Student: The target is a primase C-terminal 1 domain-containing protein from Streptomyces, paired with a 75-residue minibinder.

Target sequence: MIAPPPRTHRATTRPHHQGQGLIHFVLSAREGQRNTRLFWAACRAYENGLGDTLTEALASAAIRTGLPEHEARATIQSAARLTAG

Starting binder: ETDIERFYEEIKGEKNIRKIRRLLKELFRRALPLLSAEERRLFQRAYEAAVELLEESPDAAEMFARRLLRYLARR

Predicted complex (target, then binder):
């Protein structure tokens, strides 16, 4: 019997898969959640090293759901600060 | 060994949303005195986002705890 590894092997951290899921998460936001969903998605993108490539798409998705552009940009900046380490 | 590190490990392994919410609240409450004013504001935003999305994305709770622990350990 091989001992099971720690609980990290199932996480889908590949940029391709996670990026698509994050964009869909933002696009499916309901009223009152647009800013919050964008914040979490951007934090996830930065943590996975995808901030420069994915945050423009995430912001655009949020803006398409009705989030004002200046709010989307501020939210992206907040996410960058949280994940800057 | 620290209480905050233990809260992170419990959150990482927990599936019960109500319990995760309770762990997050206690973790943040214990961390607040250790944060600067600017850090408190930033982490307040992150805490609120994680709680709001617990049912849709419980991974946000793990991320909140991980970032908080990292800030307290170094910066």
């Amino acid at each position: 019997m091989i001992a099971p590894p720690p609980r990290t092997h199932r996480a889908t951290t590949r940029p391709h898969h996670q990026g698509q899921g994050l964009i869909h998460f933002v696009l499916s936001a309901r009223e009152g959640q647009r800013n919050t969903r964008l914040f979490w998605a951007a934090c996830r993108a930065y943590e996975n090293g995808l901030g420069d490539t994915l945050t423009e798409a995430l912001a655009s998705a949020a803006i398409r759901t009705g989030l004002p552009e200046h709010e989307a940009r501020a939210t992206i900046q907040s996410a960058a600060r949280l994940t800057a380490g | 060994e620290t209480d905050i590190e233990r809260f992170y490990e419990e959150i990482k392994g927990e599936k019960n949303i109500r319990k995760i919410r309770r762990l997050l609240k206690e973790l943040f409450r214990r961390a607040l005195p250790l944060l600067s004013a600017e850090e408190r504001r930033l982490f307040q935003r992150a805490y609120e986002a994680a709680v709001e999305l617990l049912e849709e994305s419980p991974d946000a709770a793990e991320m909140f705890a991980r970032r908080l622990l990292r800030y307290l350990a170094r910066r």

Where do they meet?

Tutor: Binder helices 3 and 4 cover a largely helical site, including the target's hydrophobic F39, W40 and L82 and charged R37, R44 and E47. Every structure and binding outcome here is computed, not measured.

Student: What does L42→R + M63→I do? Binder L42, in helix 3, touches target R81 and L82; M63, in helix 4, touches target C43, R44 and E47.

Tutor: Predicted binding is far weaker, with no reliable placement of the binder. Added charge near target R81 or branching at 63 could be responsible.

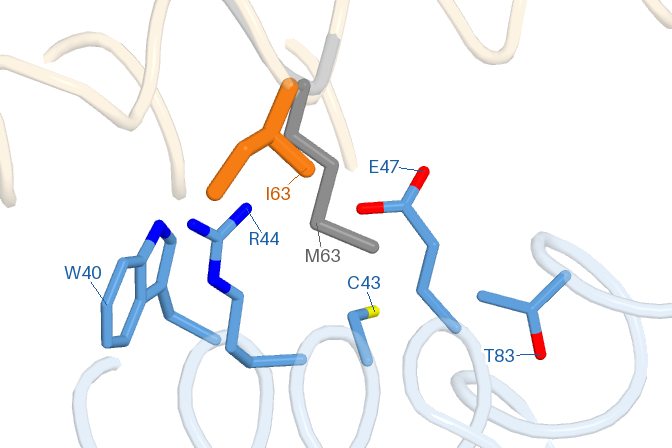
M63→I is overlaid on the earlier pose near target C43, R44 and E47, with the old side chain gray, the new orange and target residues blue. Here and below, any dashes link polar atoms that lie close in one sampled model; a bond that most other predictions lack is treated as absent in the text.

Student: And L53→F? This helix 3 leucine rests against target F25, T36, R37 and W40.

Tutor: Predicted affinity is about unchanged, so leucine stays. The ring keeps those partners, while a hydrogen bond gained elsewhere may offset one lost.

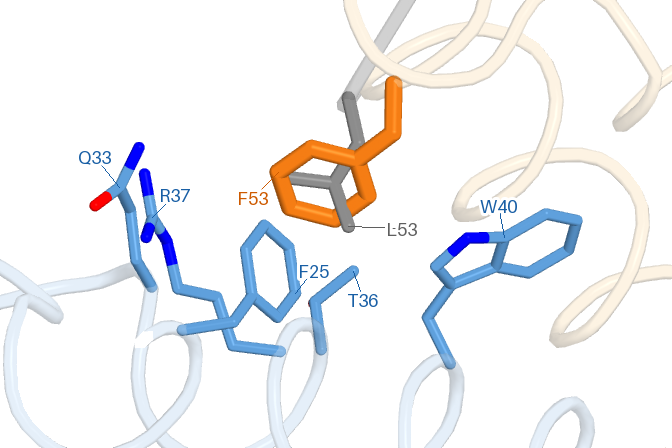
L53→F is shown with target F25, T36, R37 and W40.

Student: What about A46→L, where helix 3 meets target F39 and L82?

Tutor: It is predicted to destabilize the complex. Leucine keeps both partners, but binder A49 loses target F39, suggesting that bulk pushes the surfaces apart.

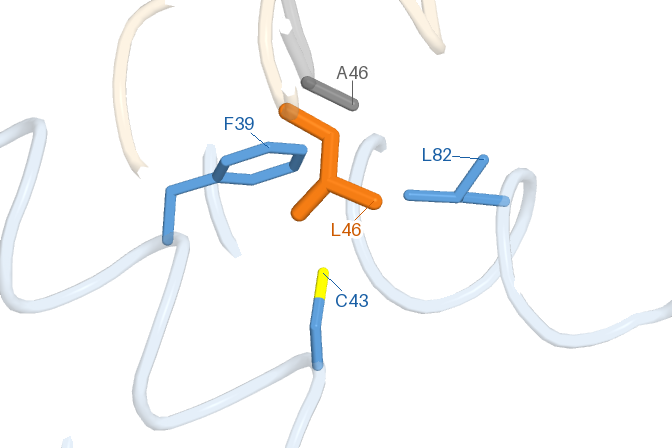
A46→L appears beside target F39 and L82.

Student: How does L53→F + S57→V fare? Besides that same leucine, it changes a loop serine that grazes target F25 and W40.

Tutor: Predicted affinity falls. Valine contacts target F25, and the new ring misses W40, so valine may crowd it.

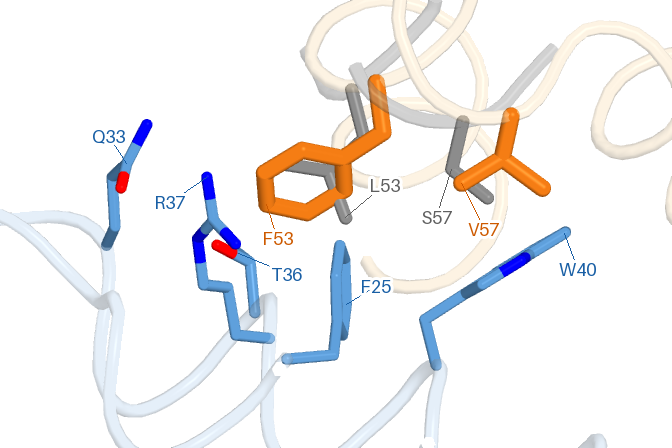
L53→F + S57→V is drawn near target F25 and W40.

Student: And R67→P + Y71→P in helix 4? Binder R67 hydrogen-bonds to the target backbone at L82 and T83, and Y71 does so at R81.

Tutor: Predicted binding is much weaker, and no dependable binding arrangement emerges. The prolines probably disrupt the helix, besides removing those bonds.

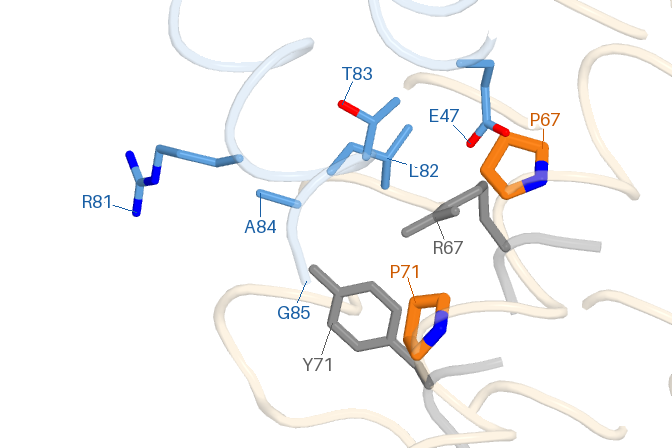
R67→P + Y71→P appears with target R81, L82 and T83.

Student: What about L53→F + M63→H, replacing the leucine by target W40 and the methionine along target C43, R44 and E47?

Tutor: Predicted affinity drops. Histidine retains only R44, and phenylalanine misses W40. Histidine may fit this stretch less well than flexible methionine.

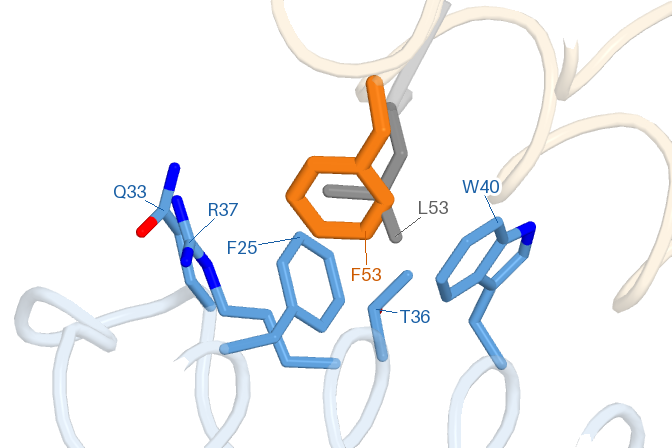
L53→F is pictured among target F25, T36, R37 and W40.

Student: And R45→Q? This helix 3 arginine hydrogen-bonds to target N35 and T75 and lies against F39.

Tutor: Predicted binding holds steady, and arginine stays. Glutamine keeps F39 and bonds to target S78 instead, perhaps compensating.

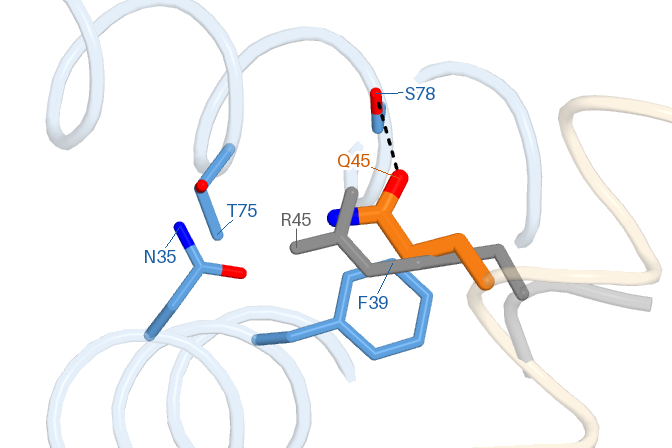
R45→Q is shown with target N35, F39, T75 and S78.

Student: What about R67→I + Y71→R, replacing the residues bonded to the target backbone from R81 to T83?

Tutor: This candidate is predicted to stabilize the complex and becomes the working design. Isoleucine touches target E47 and L82, while R71 hydrogen-bonds to the target backbone at R81, L82 and G85. Binder R70 takes over the T83 bond. Arginine's reach and multiple donors probably suit exposed carbonyls where the target helix ends, though neither mutation can be credited alone.

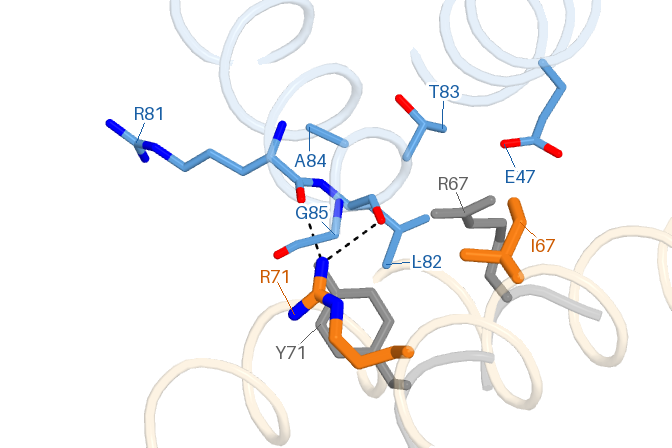
R67→I + Y71→R appears with target E47, R81, L82 and G85.

Student: And L53→F on this background, where leucine touches target F25, T36 and W40?

Tutor: Predicted affinity rises, and F53 joins the working design. The ring keeps those partners and recovers target R37, which leucine loses after the helix 4 changes. That may explain why the same mutation is neutral in the starting binder, where R37 is already covered.

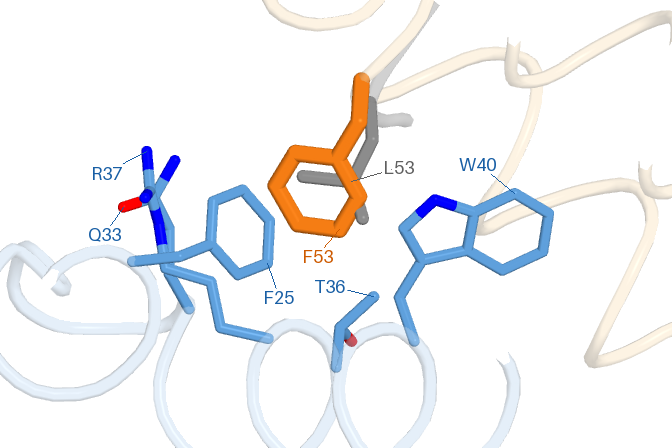
L53→F is drawn beside target F25, T36, R37 and W40.

Student: What does M63→F do? Methionine now spans target W40, C43, R44 and E47.

Tutor: Predicted binding is similar, so methionine stays. The ring covers the same residues, but binder I67 loses target L82 and T83, possibly cancelling any benefit.

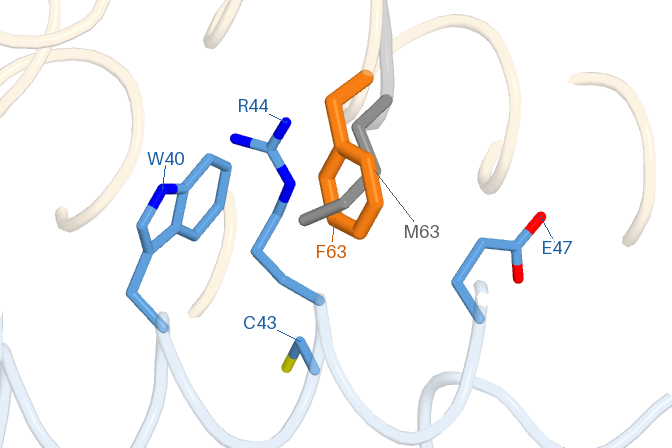
M63→F appears among target W40, C43, R44 and E47.

Student: And K15→R + R45→Q? Binder K15, in a loop, has no lasting target contact; R45 now bonds to target N35, T75 and S78.

Tutor: There is little change in predicted affinity, and neither is kept. Glutamine retains only target F39, so those bonds seem dispensable here.

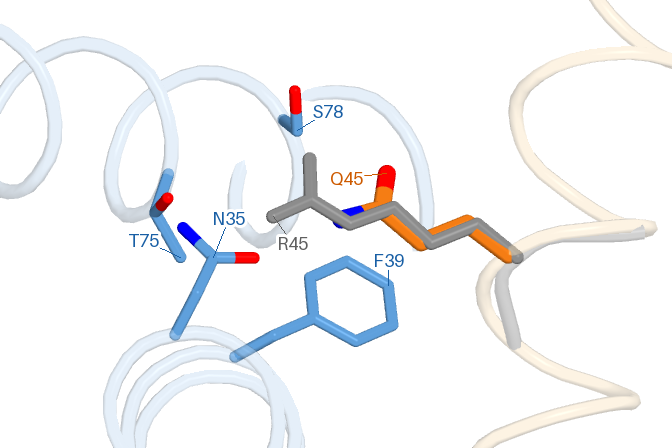
R45→Q is pictured near target N35, F39, T75 and S78.

Student: How about R45→Q + S57→V, changing that arginine and the serine now skimming target R44?

Tutor: Predicted binding weakens. Glutamine touches target F39, valine meets F25, and binder F53 loses target W40. Since Q45 is tolerated otherwise, valine again seems to disturb the ring.

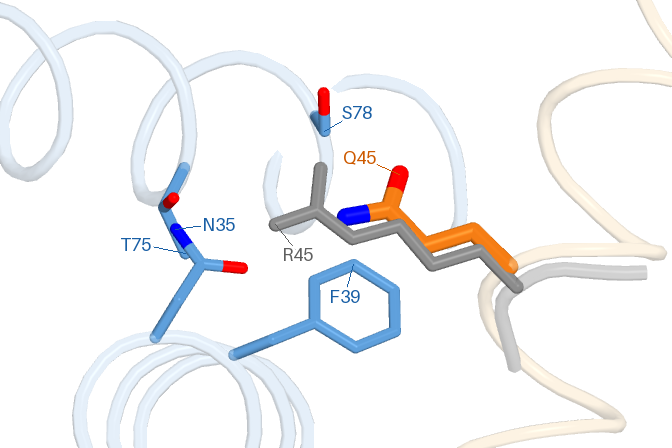
R45→Q is drawn with target N35, F39, T75 and S78.

Student: And L34→R + R74→A? Binder L34, in helix 2, makes no consistent target contact; R74, in helix 4, bonds to the backbone of target G85.

Tutor: Predicted affinity stays level, and neither is adopted. Neither new residue engages the target steadily, but binder R71 gains a bond to target A84's backbone, perhaps compensating.

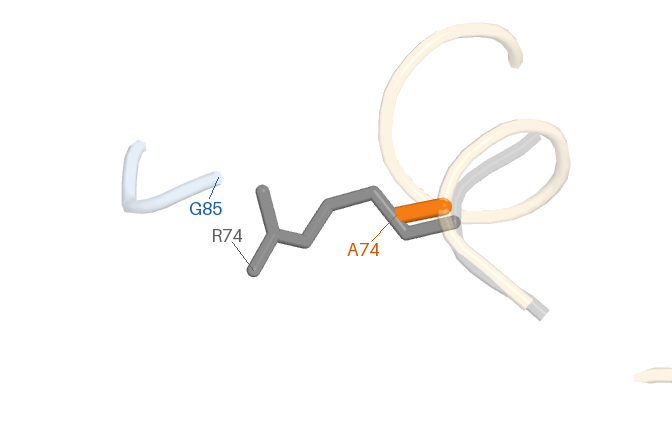
R74→A is shown beside target G85.

Student: What about F43→Y, where helix 3 leans on target L82?

Tutor: Predicted binding is comparable, so phenylalanine remains. Tyrosine keeps L82, suggesting either ring serves, although binder R71 loses its bonds to target R81 and L82.

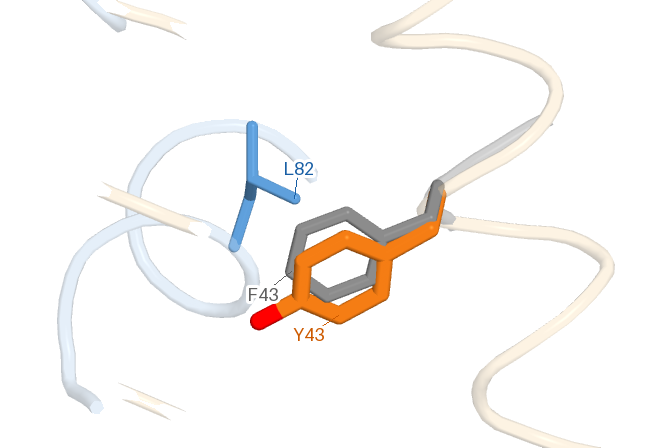
F43→Y appears next to target L82.

Student: And R45→V + M63→N? Arginine bonds to target N35, T75 and S78, while methionine covers W40, C43, R44 and E47.

Tutor: This pair is predicted to destabilize the complex greatly. Valine touches only target F39, and asparagine loses W40 and C43. Shorter side chains probably leave both patches poorly covered, but their effects cannot be separated.

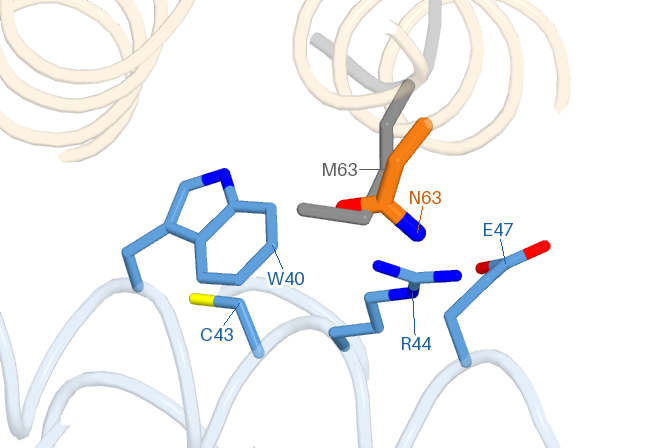
M63→N is drawn with target W40, C43, R44 and E47.

Student: What about R45→S + R66→H? Alongside the arginine over target F39, it changes a helix 4 arginine salt-bridged to target E47.

Tutor: Predicted affinity falls sharply. Serine has no persistent target contact, and histidine offers E47 a hydrogen bond in place of the salt bridge. Lost reach and lost charge may both matter.

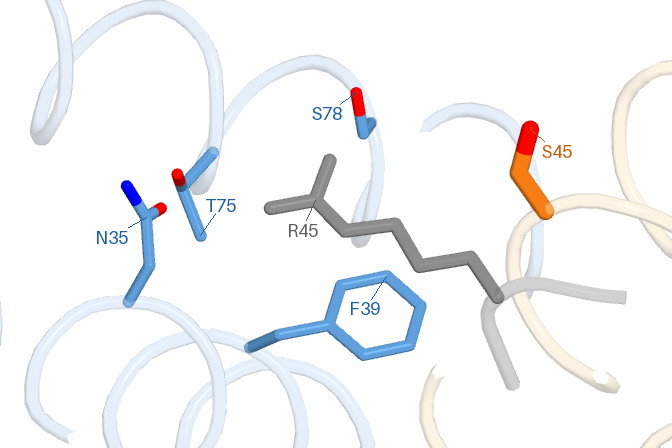
R45→S appears with target N35, F39, T75 and S78.

Student: And K15→R alone, at the loop position without a regular target partner?

Tutor: Predicted binding is essentially the same, and lysine stays. Arginine finds no partner either, presumably being too distant.

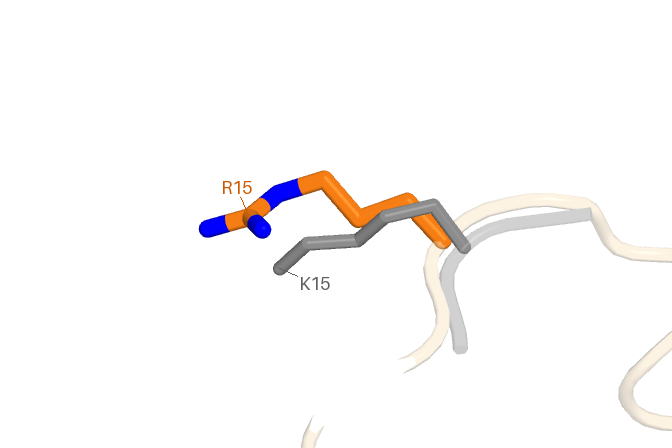
K15→R is shown with no target residue close enough to draw.

Student: How does R45→I + R66→K fare, replacing the arginines bonded to target N35, T75 and S78, and to E47?

Tutor: Predicted binding is far weaker. Isoleucine keeps only target F39, while lysine preserves the salt bridge. The contacts don't explain so large a drop, since glutamine can lose the same bonds harmlessly. Branching near the backbone at 45 may hurt, but neither mutation is isolated.

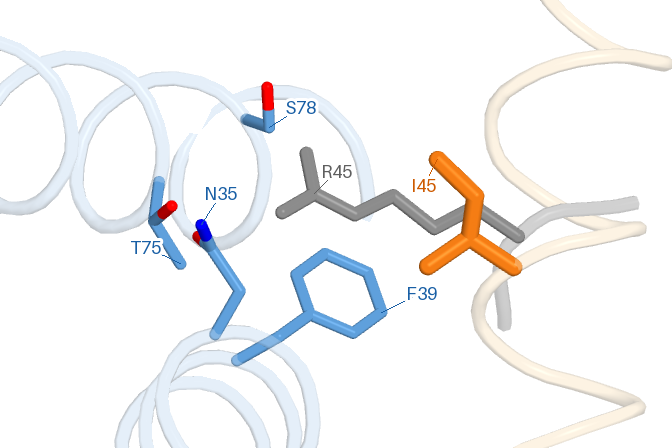
R45→I is pictured with target N35, F39, T75 and S78.

Student: Which design is best overall?

Tutor: The one carrying L53→F + R67→I + Y71→R, whose predicted binding is far stronger than the starting binder's.

Final sequence: ETDIERFYEEIKGEKNIRKIRRLLKELFRRALPLLSAEERRLFQRAYEAAVEFLEESPDAAEMFARILLRRLARR

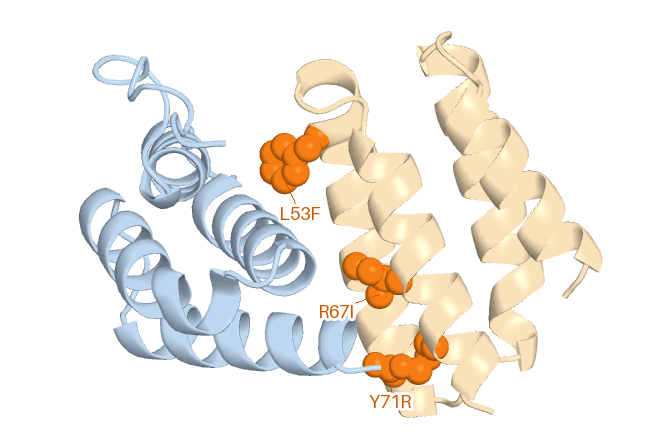
The final complex shows the target in pale blue, the binder in pale orange and the changed side chains as orange spheres.

Student: What does this target want from a binder?

Tutor: On helix 3, the predictions favor phenylalanine at 53 against target F25, T36, R37 and W40, small alanine at 46, and hydrophobic residues at 42 and 43 near target R81 and L82. Position 45 suits a long polar side chain, arginine or glutamine, over target F39.

On helix 4, they favor methionine or phenylalanine at 63, and isoleucine at 67 together with arginine at 71, which joins binder R70 in bonding to the target backbone. Arginine at 66 complements target E47.

They argue against bulk at 46, valine at 57 and prolines in helix 4. Short or branched replacements at 45 and 63, and histidine at 63, also look unfavorable, though that evidence comes only from paired mutations.